# Reading a minibinder interface on a MarR regulator

The surface covered by the binder ran from the target's N-terminal segment, along a helix, to a patch rich in arginine and lysine. The target was a MarR-family DNA-binding transcriptional regulator from Paracoccaceae, and the binder was a helical protein of 67 residues.

Target sequence: MTRFVLDDFLPYQLAVLAERTSREFSALYRERFGISIPEWRVVAHLSQAGTVSVREIHARVAMDKSKVSRAAARLEAAGYITKTVDPRDRRLVALSLTEKGRAMMEEIAPLAEAFQAEFLARLGARAEDFREALAVLLEPQGKDEAPEEEGIQGEAGARARAR

Starting binder: GPPPLNAEAFFEKYKGSPQAFFEALRDWVERKNAAPEGGLSPEEIREVLRALQLLQRAMFDDDFYDQ

Modelled complex:
Amino acid sequence: MTRFVLDDFLPYQLAVLAERTSREFSALYRERFGISIPEWRVVAHLSQAGTVSVREIHARVAMDKSKVSRAAARLEAAGYITKTVDPRDRRLVALSLTEKGRAMMEEIAPLAEAFQAEFLARLGARAEDFREALAVLLEPQGKDEAPEEEGIQGEAGARARAR
Amino acid sequence: GPPPLNAEAFFEKYKGSPQAFFEALRDWVERKNAAPEGGLSPEEIREVLRALQLLQRAMFDDDFYDQ
């Protein structure tokens, strides 16, 4: 067995940071608007993308379809979004922000900017390097067009190994 | 030494509180490090990873913080 330092384990560090930042940021919109984290993710995506399907949100924001549907139902009941049947596939529900939803996002946007600025300020001179490192890690891994040598144990997820 | 880690059982026990989840995971790892074996096997590290992945997917469920 090898002594294991949990605090240096990147998956643990990332899980702690993700939970902490989501919880801290959510307090800003939960107290003001009463929306939950899943609801925030839906409206944030709609604010950027306009009218989208539940399938697109499932694919883009890593939420399963049942969570998207429940969040959408609560957002619609609160008047923040509207649902329409997708004319290309009647089983698909298209979502878009209402005027009330857009107004909410306009109020949240400066809070989100301030939260991000404070987060990055804690990093000081390292903030730009941190954002660049995140961008590298967030690149899609193992696209079907990836070189053959990285399609196995050397998958693109470990970029040094994929070399 | 501490009981074996099963990611799904561990997640089910602590899924209502991420703070309790992280504290319990730290306690389990510390106990493993203090045991005569002195650490985690590769399989145990993989199980820690699975538990973290279950938590991360669940944090965006409305029912995750259910009392």

All structures and binding outcomes here came from computation, and none was measured. Each mutant was built from the baseline, the best design up to that point, and compared with it. Substitutions always refer to the binder.

## Helices 3 and 4 and the loops

The first mutant was D62P. Asp62, in binder helix 4, hydrogen-bonded to target Ser36, touched Pro38 and formed a salt bridge with Arg74, while lying near the like charge of Glu39. The substitution was predicted to be tolerated, and the baseline stood. Proline packed against target Pro38, Lys67, Arg70, Ala71 and Arg74, and binder Asp63 and Asp66 gained salt bridges, perhaps offsetting the lost one.

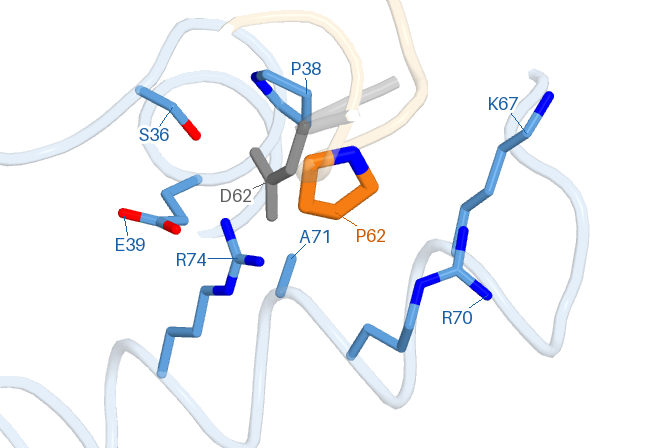
D62P near target Pro38 and Arg74, with the old side chain gray, the new one orange and target residues blue. In every panel, a dashed line is a polar contact in that particular model; a bond that most other predictions lack is treated as absent in the text.

I45R/A58L changed Ile45, which rested on target Phe4 and Phe9, and Ala58, which had no steady partner. Computed binding went down. The pose shifted, and Arg45 kept Phe4 and hydrogen-bonded to the target's Thr2 backbone but lost Phe9. A charge probably suited this aromatic patch poorly, though Leu58 may have contributed.

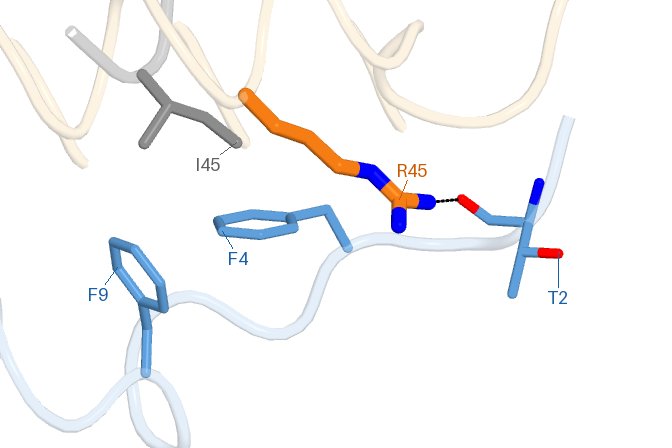
I45R with target Thr2, Phe4 and Phe9.

In E37D/F60R, the original Glu37 touched target Met1, and Phe60 lay against target Ile37 and Arg41. The predicted effect was neutral. Asp37 only grazed Met1, while Arg60 made a backbone hydrogen bond with Arg41 that may have balanced their like charges.

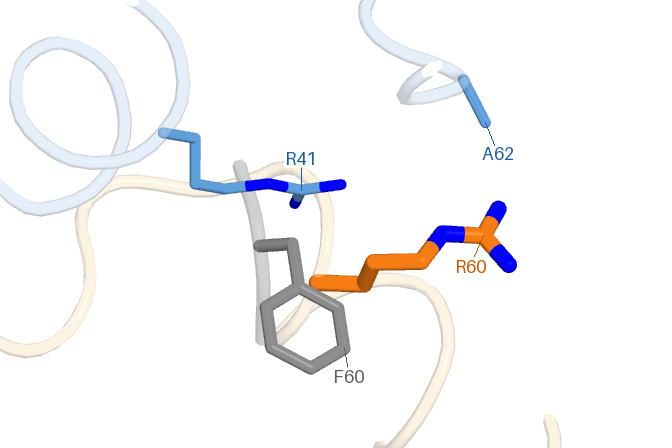
F60R near target Arg41 and Ala62, with the old binder overlaid on the new pose.

## Helix 2 and its neighbors

P18D/R26A replaced Pro18, which touched target Glu19, and Arg26, which formed a salt bridge with target Asp7 and a hydrogen bond with Tyr12. The pair was predicted to impair binding. Asp18 put a negative charge beside Glu19, and Ala26 hardly reached the target. Either repulsion or lost contact could have been responsible.

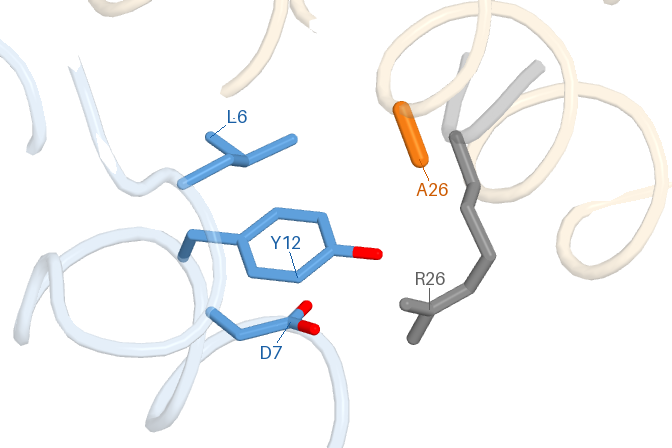
R26A with target Leu6, Asp7 and Tyr12.

V29R altered a valine that sat against target Leu6. It was predicted to be severely damaging. No reliable pose emerged, but a long, charged side chain plausibly could not fit this small nonpolar site.

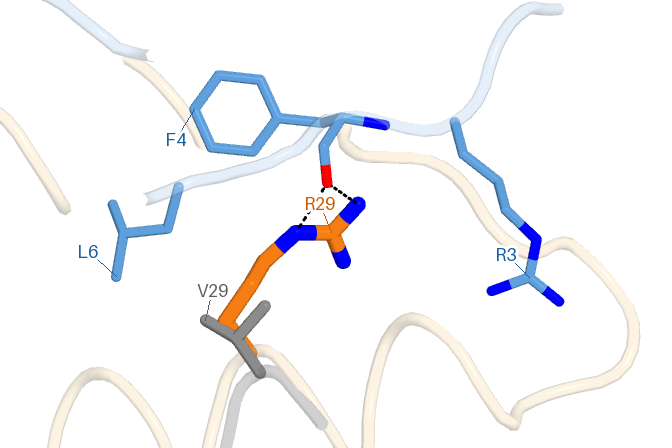
V29R with target Arg3, Phe4 and Leu6.

F22V/R26P paired another replacement of Arg26 with one of Phe22, whose ring covered target Tyr12, Ala15, Val16 and Glu19. Computed binding fell steeply. Val22 made no lasting contact, and Pro26 touched only target Leu6. Losing the ring was probably costly, and proline may also have disturbed the helix.

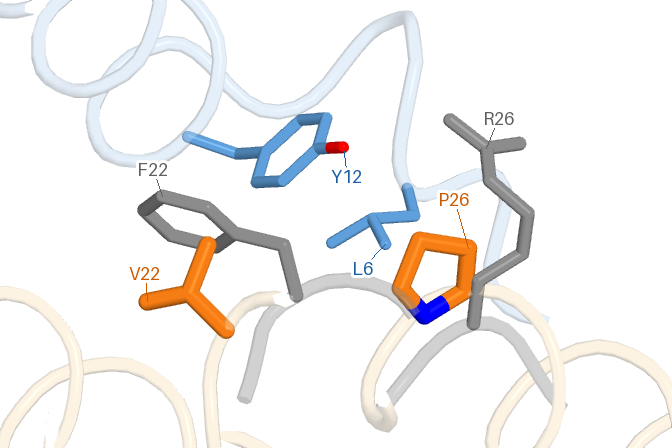
F22V/R26P near target Leu6 and Tyr12, with the old binder overlaid on the new pose.

R26F/Q56I removed the arginine's bonds to target Asp7 and Tyr12 and changed Gln56, which touched target Ala15. The predicted effect was negative. Phe26 lay against Asp7 and Ile56 kept Ala15, but binder Ile45 and Leu49 lost contact with target Phe9 and Pro11. Either substitution might have unsettled that packing.

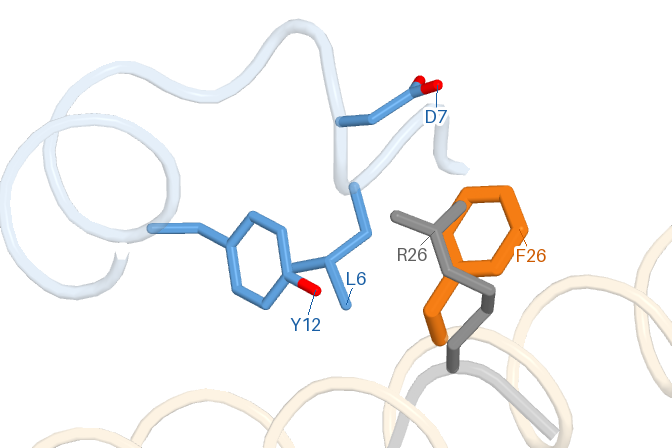
R26F with target Leu6, Asp7 and Tyr12.

## Along helices 3 and 4

D62E lengthened the acid that paired with target Arg74. Computed binding stayed about level. Glutamate lost the hydrogen bond to target Ser36 but kept both the salt bridge and the nearness to Glu39, suggesting that the hydrogen bond mattered little.

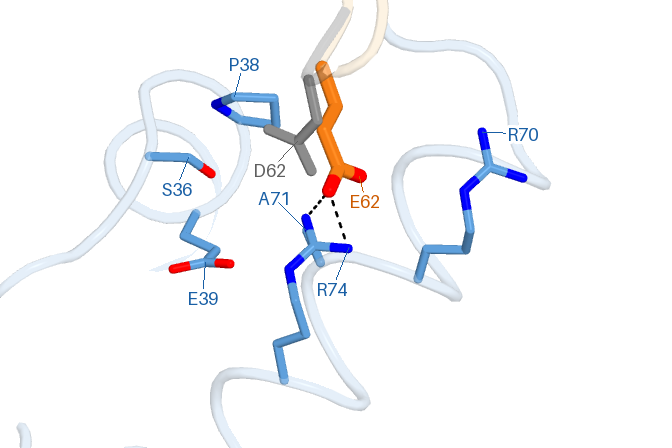
D62E with target Ser36, Glu39 and Arg74.

I45W/L52F involved Ile45, on target Phe4 and Phe9, and Leu52, on target Pro11 and Tyr12. Together they were predicted to diminish binding greatly. The pose was too uncertain to assign contacts. Both rings were larger than the side chains they replaced, so crowding was a reasonable guess.

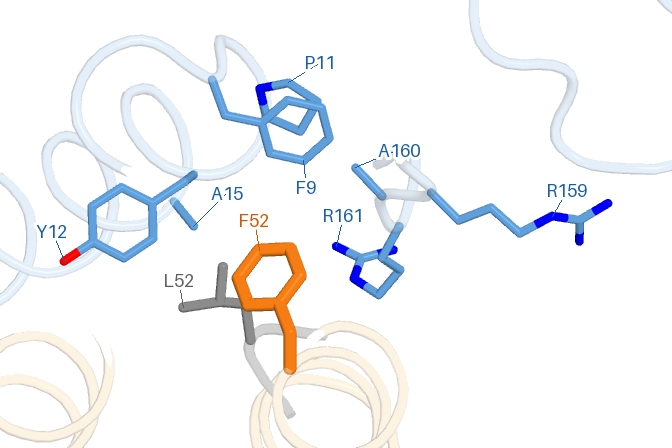
L52F with target Phe9, Pro11, Tyr12 and Ala15.

R57D/F60Y changed Arg57, which had no regular contact, and Phe60, the partner of target Ile37 and Arg41. This mutant was predicted to improve binding and became the baseline. Tyr60 hydrogen-bonded to Arg41 and touched target Met63, while Asp57 made a backbone hydrogen bond with target Lys67. Both the added hydroxyl and the charge reversal plausibly suited this basic patch, but their contributions were not separated.

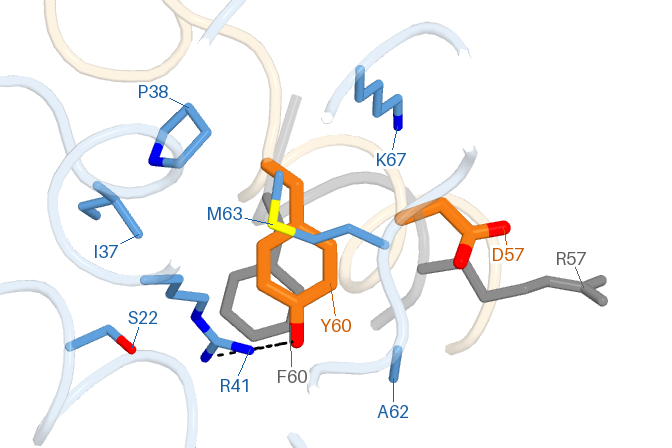
R57D/F60Y with target Ile37, Arg41, Met63 and Lys67.

Q19L/L52Y combined a change at Gln19, which did not steadily touch the target, with one at Leu52, against target Pro11 and Tyr12. The predicted effect was strongly negative. Again no dependable pose was found. Two mutants with a ring at position 52 had now behaved this way, suggesting limited room, although each carried a second substitution.

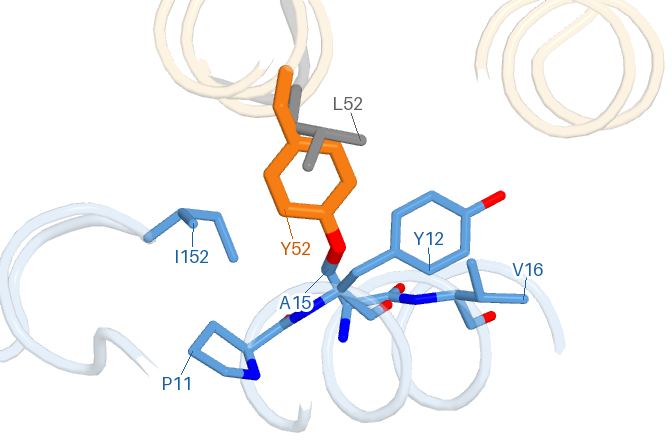
L52Y with target Pro11, Tyr12, Ala15 and Val16.

In Q19W/A58Q, Gln19 again had no partner, and Ala58 just brushed target Lys67. Computed binding dropped. Trp19 found no stable contact, while Gln58 gained a hydrogen bond to Lys67, so the contacts did not explain the decline.

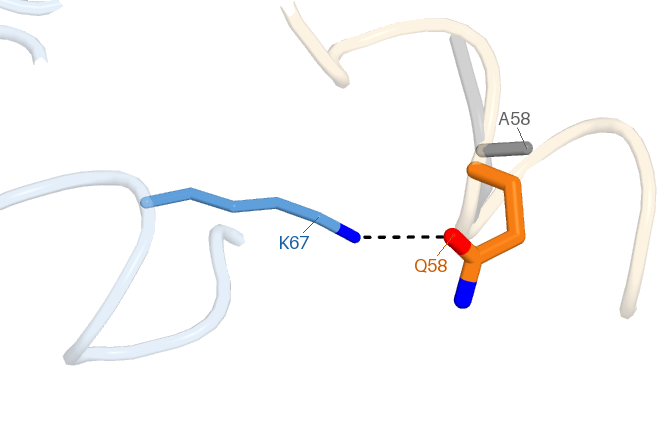
A58Q near target Lys67, with the old binder overlaid on the new pose.

## The target's N-terminal region

R26Q changed only the arginine bonded to target Asp7 and Tyr12. It was predicted to be tolerated. Glutamine hydrogen-bonded to Asp7 and leaned on target Leu6, so the salt bridge appeared dispensable.

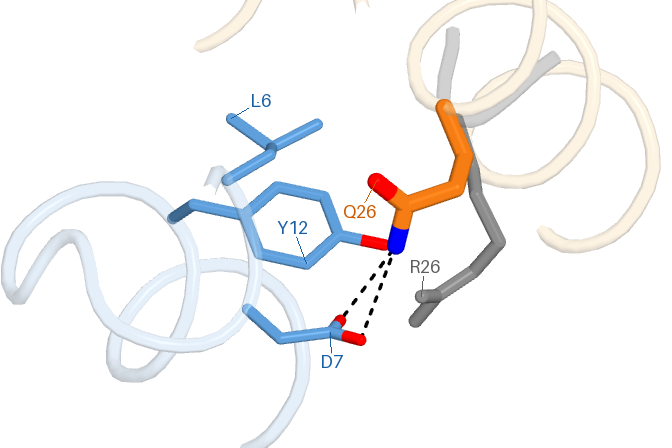
R26Q with target Leu6, Asp7 and Tyr12.

L40V shortened a loop residue that lay on target Phe4. Predicted binding hardly moved. Valine retained the contact and binder Val29 also reached Phe4, which probably kept the ring adequately covered.

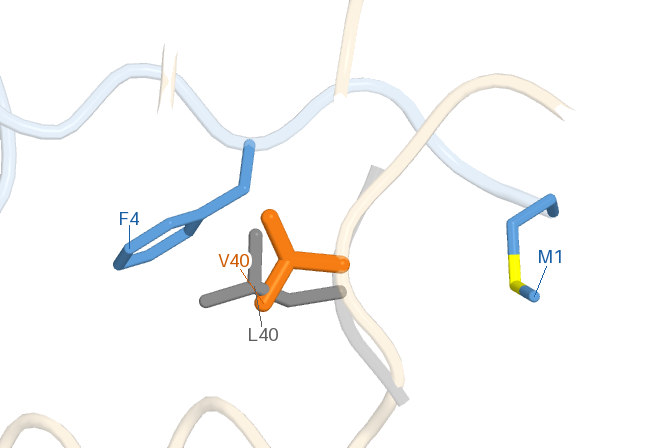
L40V with target Met1 and Phe4.

R26N returned to the partner of target Asp7 and Tyr12. The predicted effect was negligible. Like glutamine, asparagine bonded to Asp7 and touched target Leu6, implying that the arginine's full length was unnecessary too.

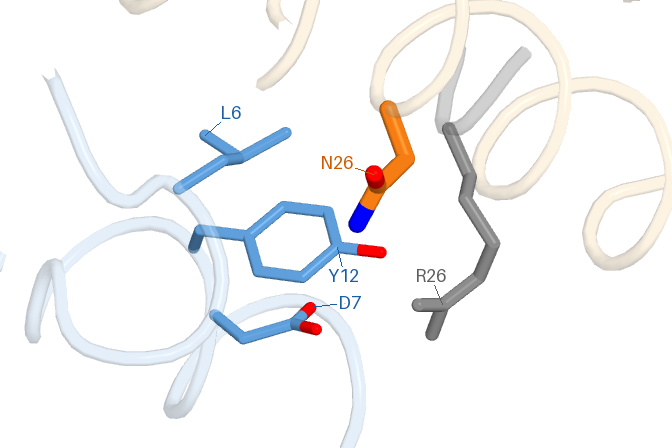
R26N with target Leu6, Asp7 and Tyr12.

## The basic patch and the Asp7 site

D62P was next made on the R57D/F60Y baseline, where Asp62 paired with target Arg74 and sat near Glu39 but lacked the Ser36 hydrogen bond. It was predicted to boost binding and was carried forward. Proline packed against target Pro38, Lys67, Arg70, Ala71 and Arg74, with a backbone hydrogen bond to Arg74. Binder Asp61 switched its salt bridge from Lys67 to Arg70. The same substitution had been neutral earlier; perhaps the aspartate now contributed less, making broader packing a better trade.

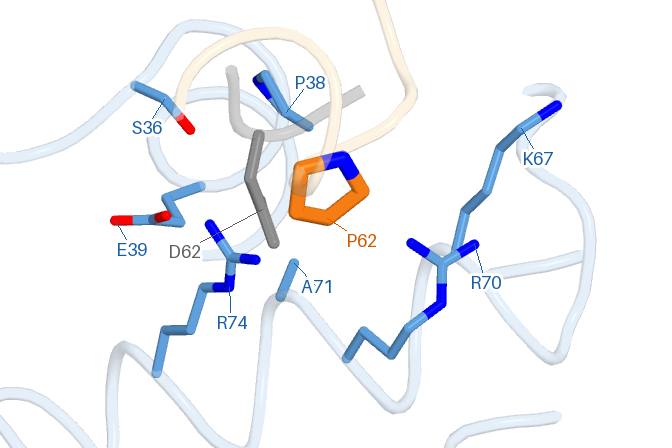
D62P with target Pro38, Lys67, Arg70, Ala71 and Arg74.

Y60F/P62D restored two starting residues, replacing the tyrosine bonded to target Arg41 and the proline nestled beside target Arg74. It was predicted to be damaging. Phe60 touched Arg41 without a hydrogen bond. Asp62 regained its bonds to target Ser36 and Arg74 but gave up the packing and again lay near Glu39. Position 62 probably explained at least part of the loss, given the preceding mutant.

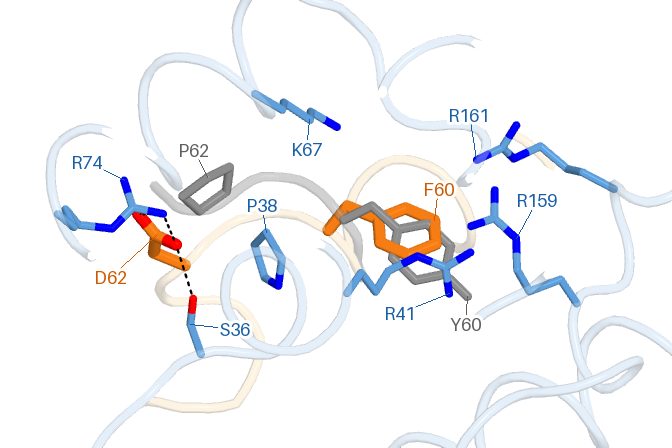
Y60F/P62D with target Ser36, Pro38, Arg41 and Arg74.

R26M put a nonpolar chain in place of the arginine bonded to target Asp7 and Tyr12. Computed binding was essentially unchanged. Methionine lay across target Leu6, Asp7 and Tyr12, so packing apparently could stand in for the polar bonds.

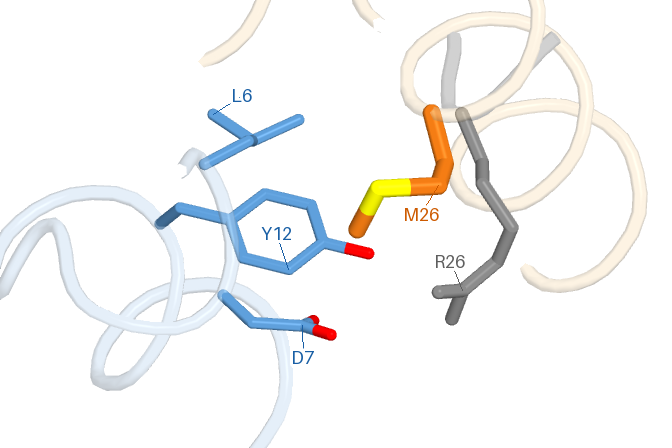
R26M with target Leu6, Asp7 and Tyr12.

## The whole interface

The best design carried R57D/F60Y/D62P. It was predicted to bind far better than the starting binder, with a confidently modelled interface.

Final binder: GPPPLNAEAFFEKYKGSPQAFFEALRDWVERKNAAPEGGLSPEEIREVLRALQLLQDAMYDPDFYDQ

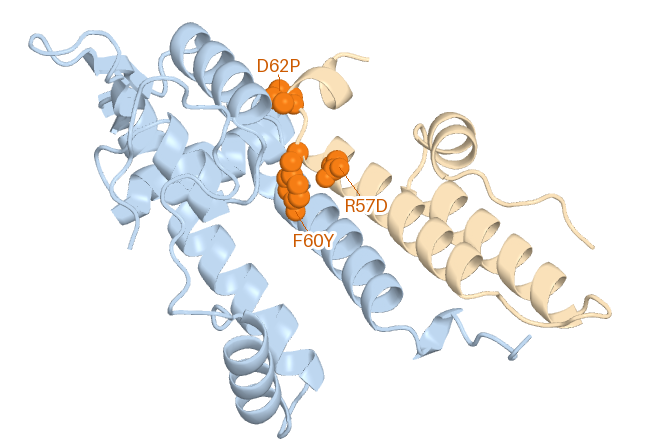
The final complex, with the target pale blue, the binder pale orange and side chains that differ from the start as orange spheres.

On the target's N-terminal segment and adjoining helix, the predictions favored keeping the nonpolar contacts: binder Phe22 over target Tyr12, Ala15 and Val16, Val29 on Leu6, Ile45 on Phe4 and Phe9, and Leu52 on Pro11 and Tyr12. They argued against arginine at position 29. From paired substitutions only, they also cautioned against shrinking Phe22, placing an acid at 18, charging or enlarging Ile45, and putting a ring at 52.

Binder position 40 accepted leucine or valine. Position 26 accepted arginine, glutamine, asparagine or methionine, whereas alanine, proline and phenylalanine appeared only in double mutants with lower computed binding.

At the basic patch, the predictions favored binder Asp57 together with Tyr60, which could both pack against and hydrogen-bond to target Arg41. With that pair present, they preferred a compact proline at position 62 to an aspartate near target Glu39, leaving binder Asp61, Asp63 and Asp66 to supply the salt bridges to target Arg70 and Arg74.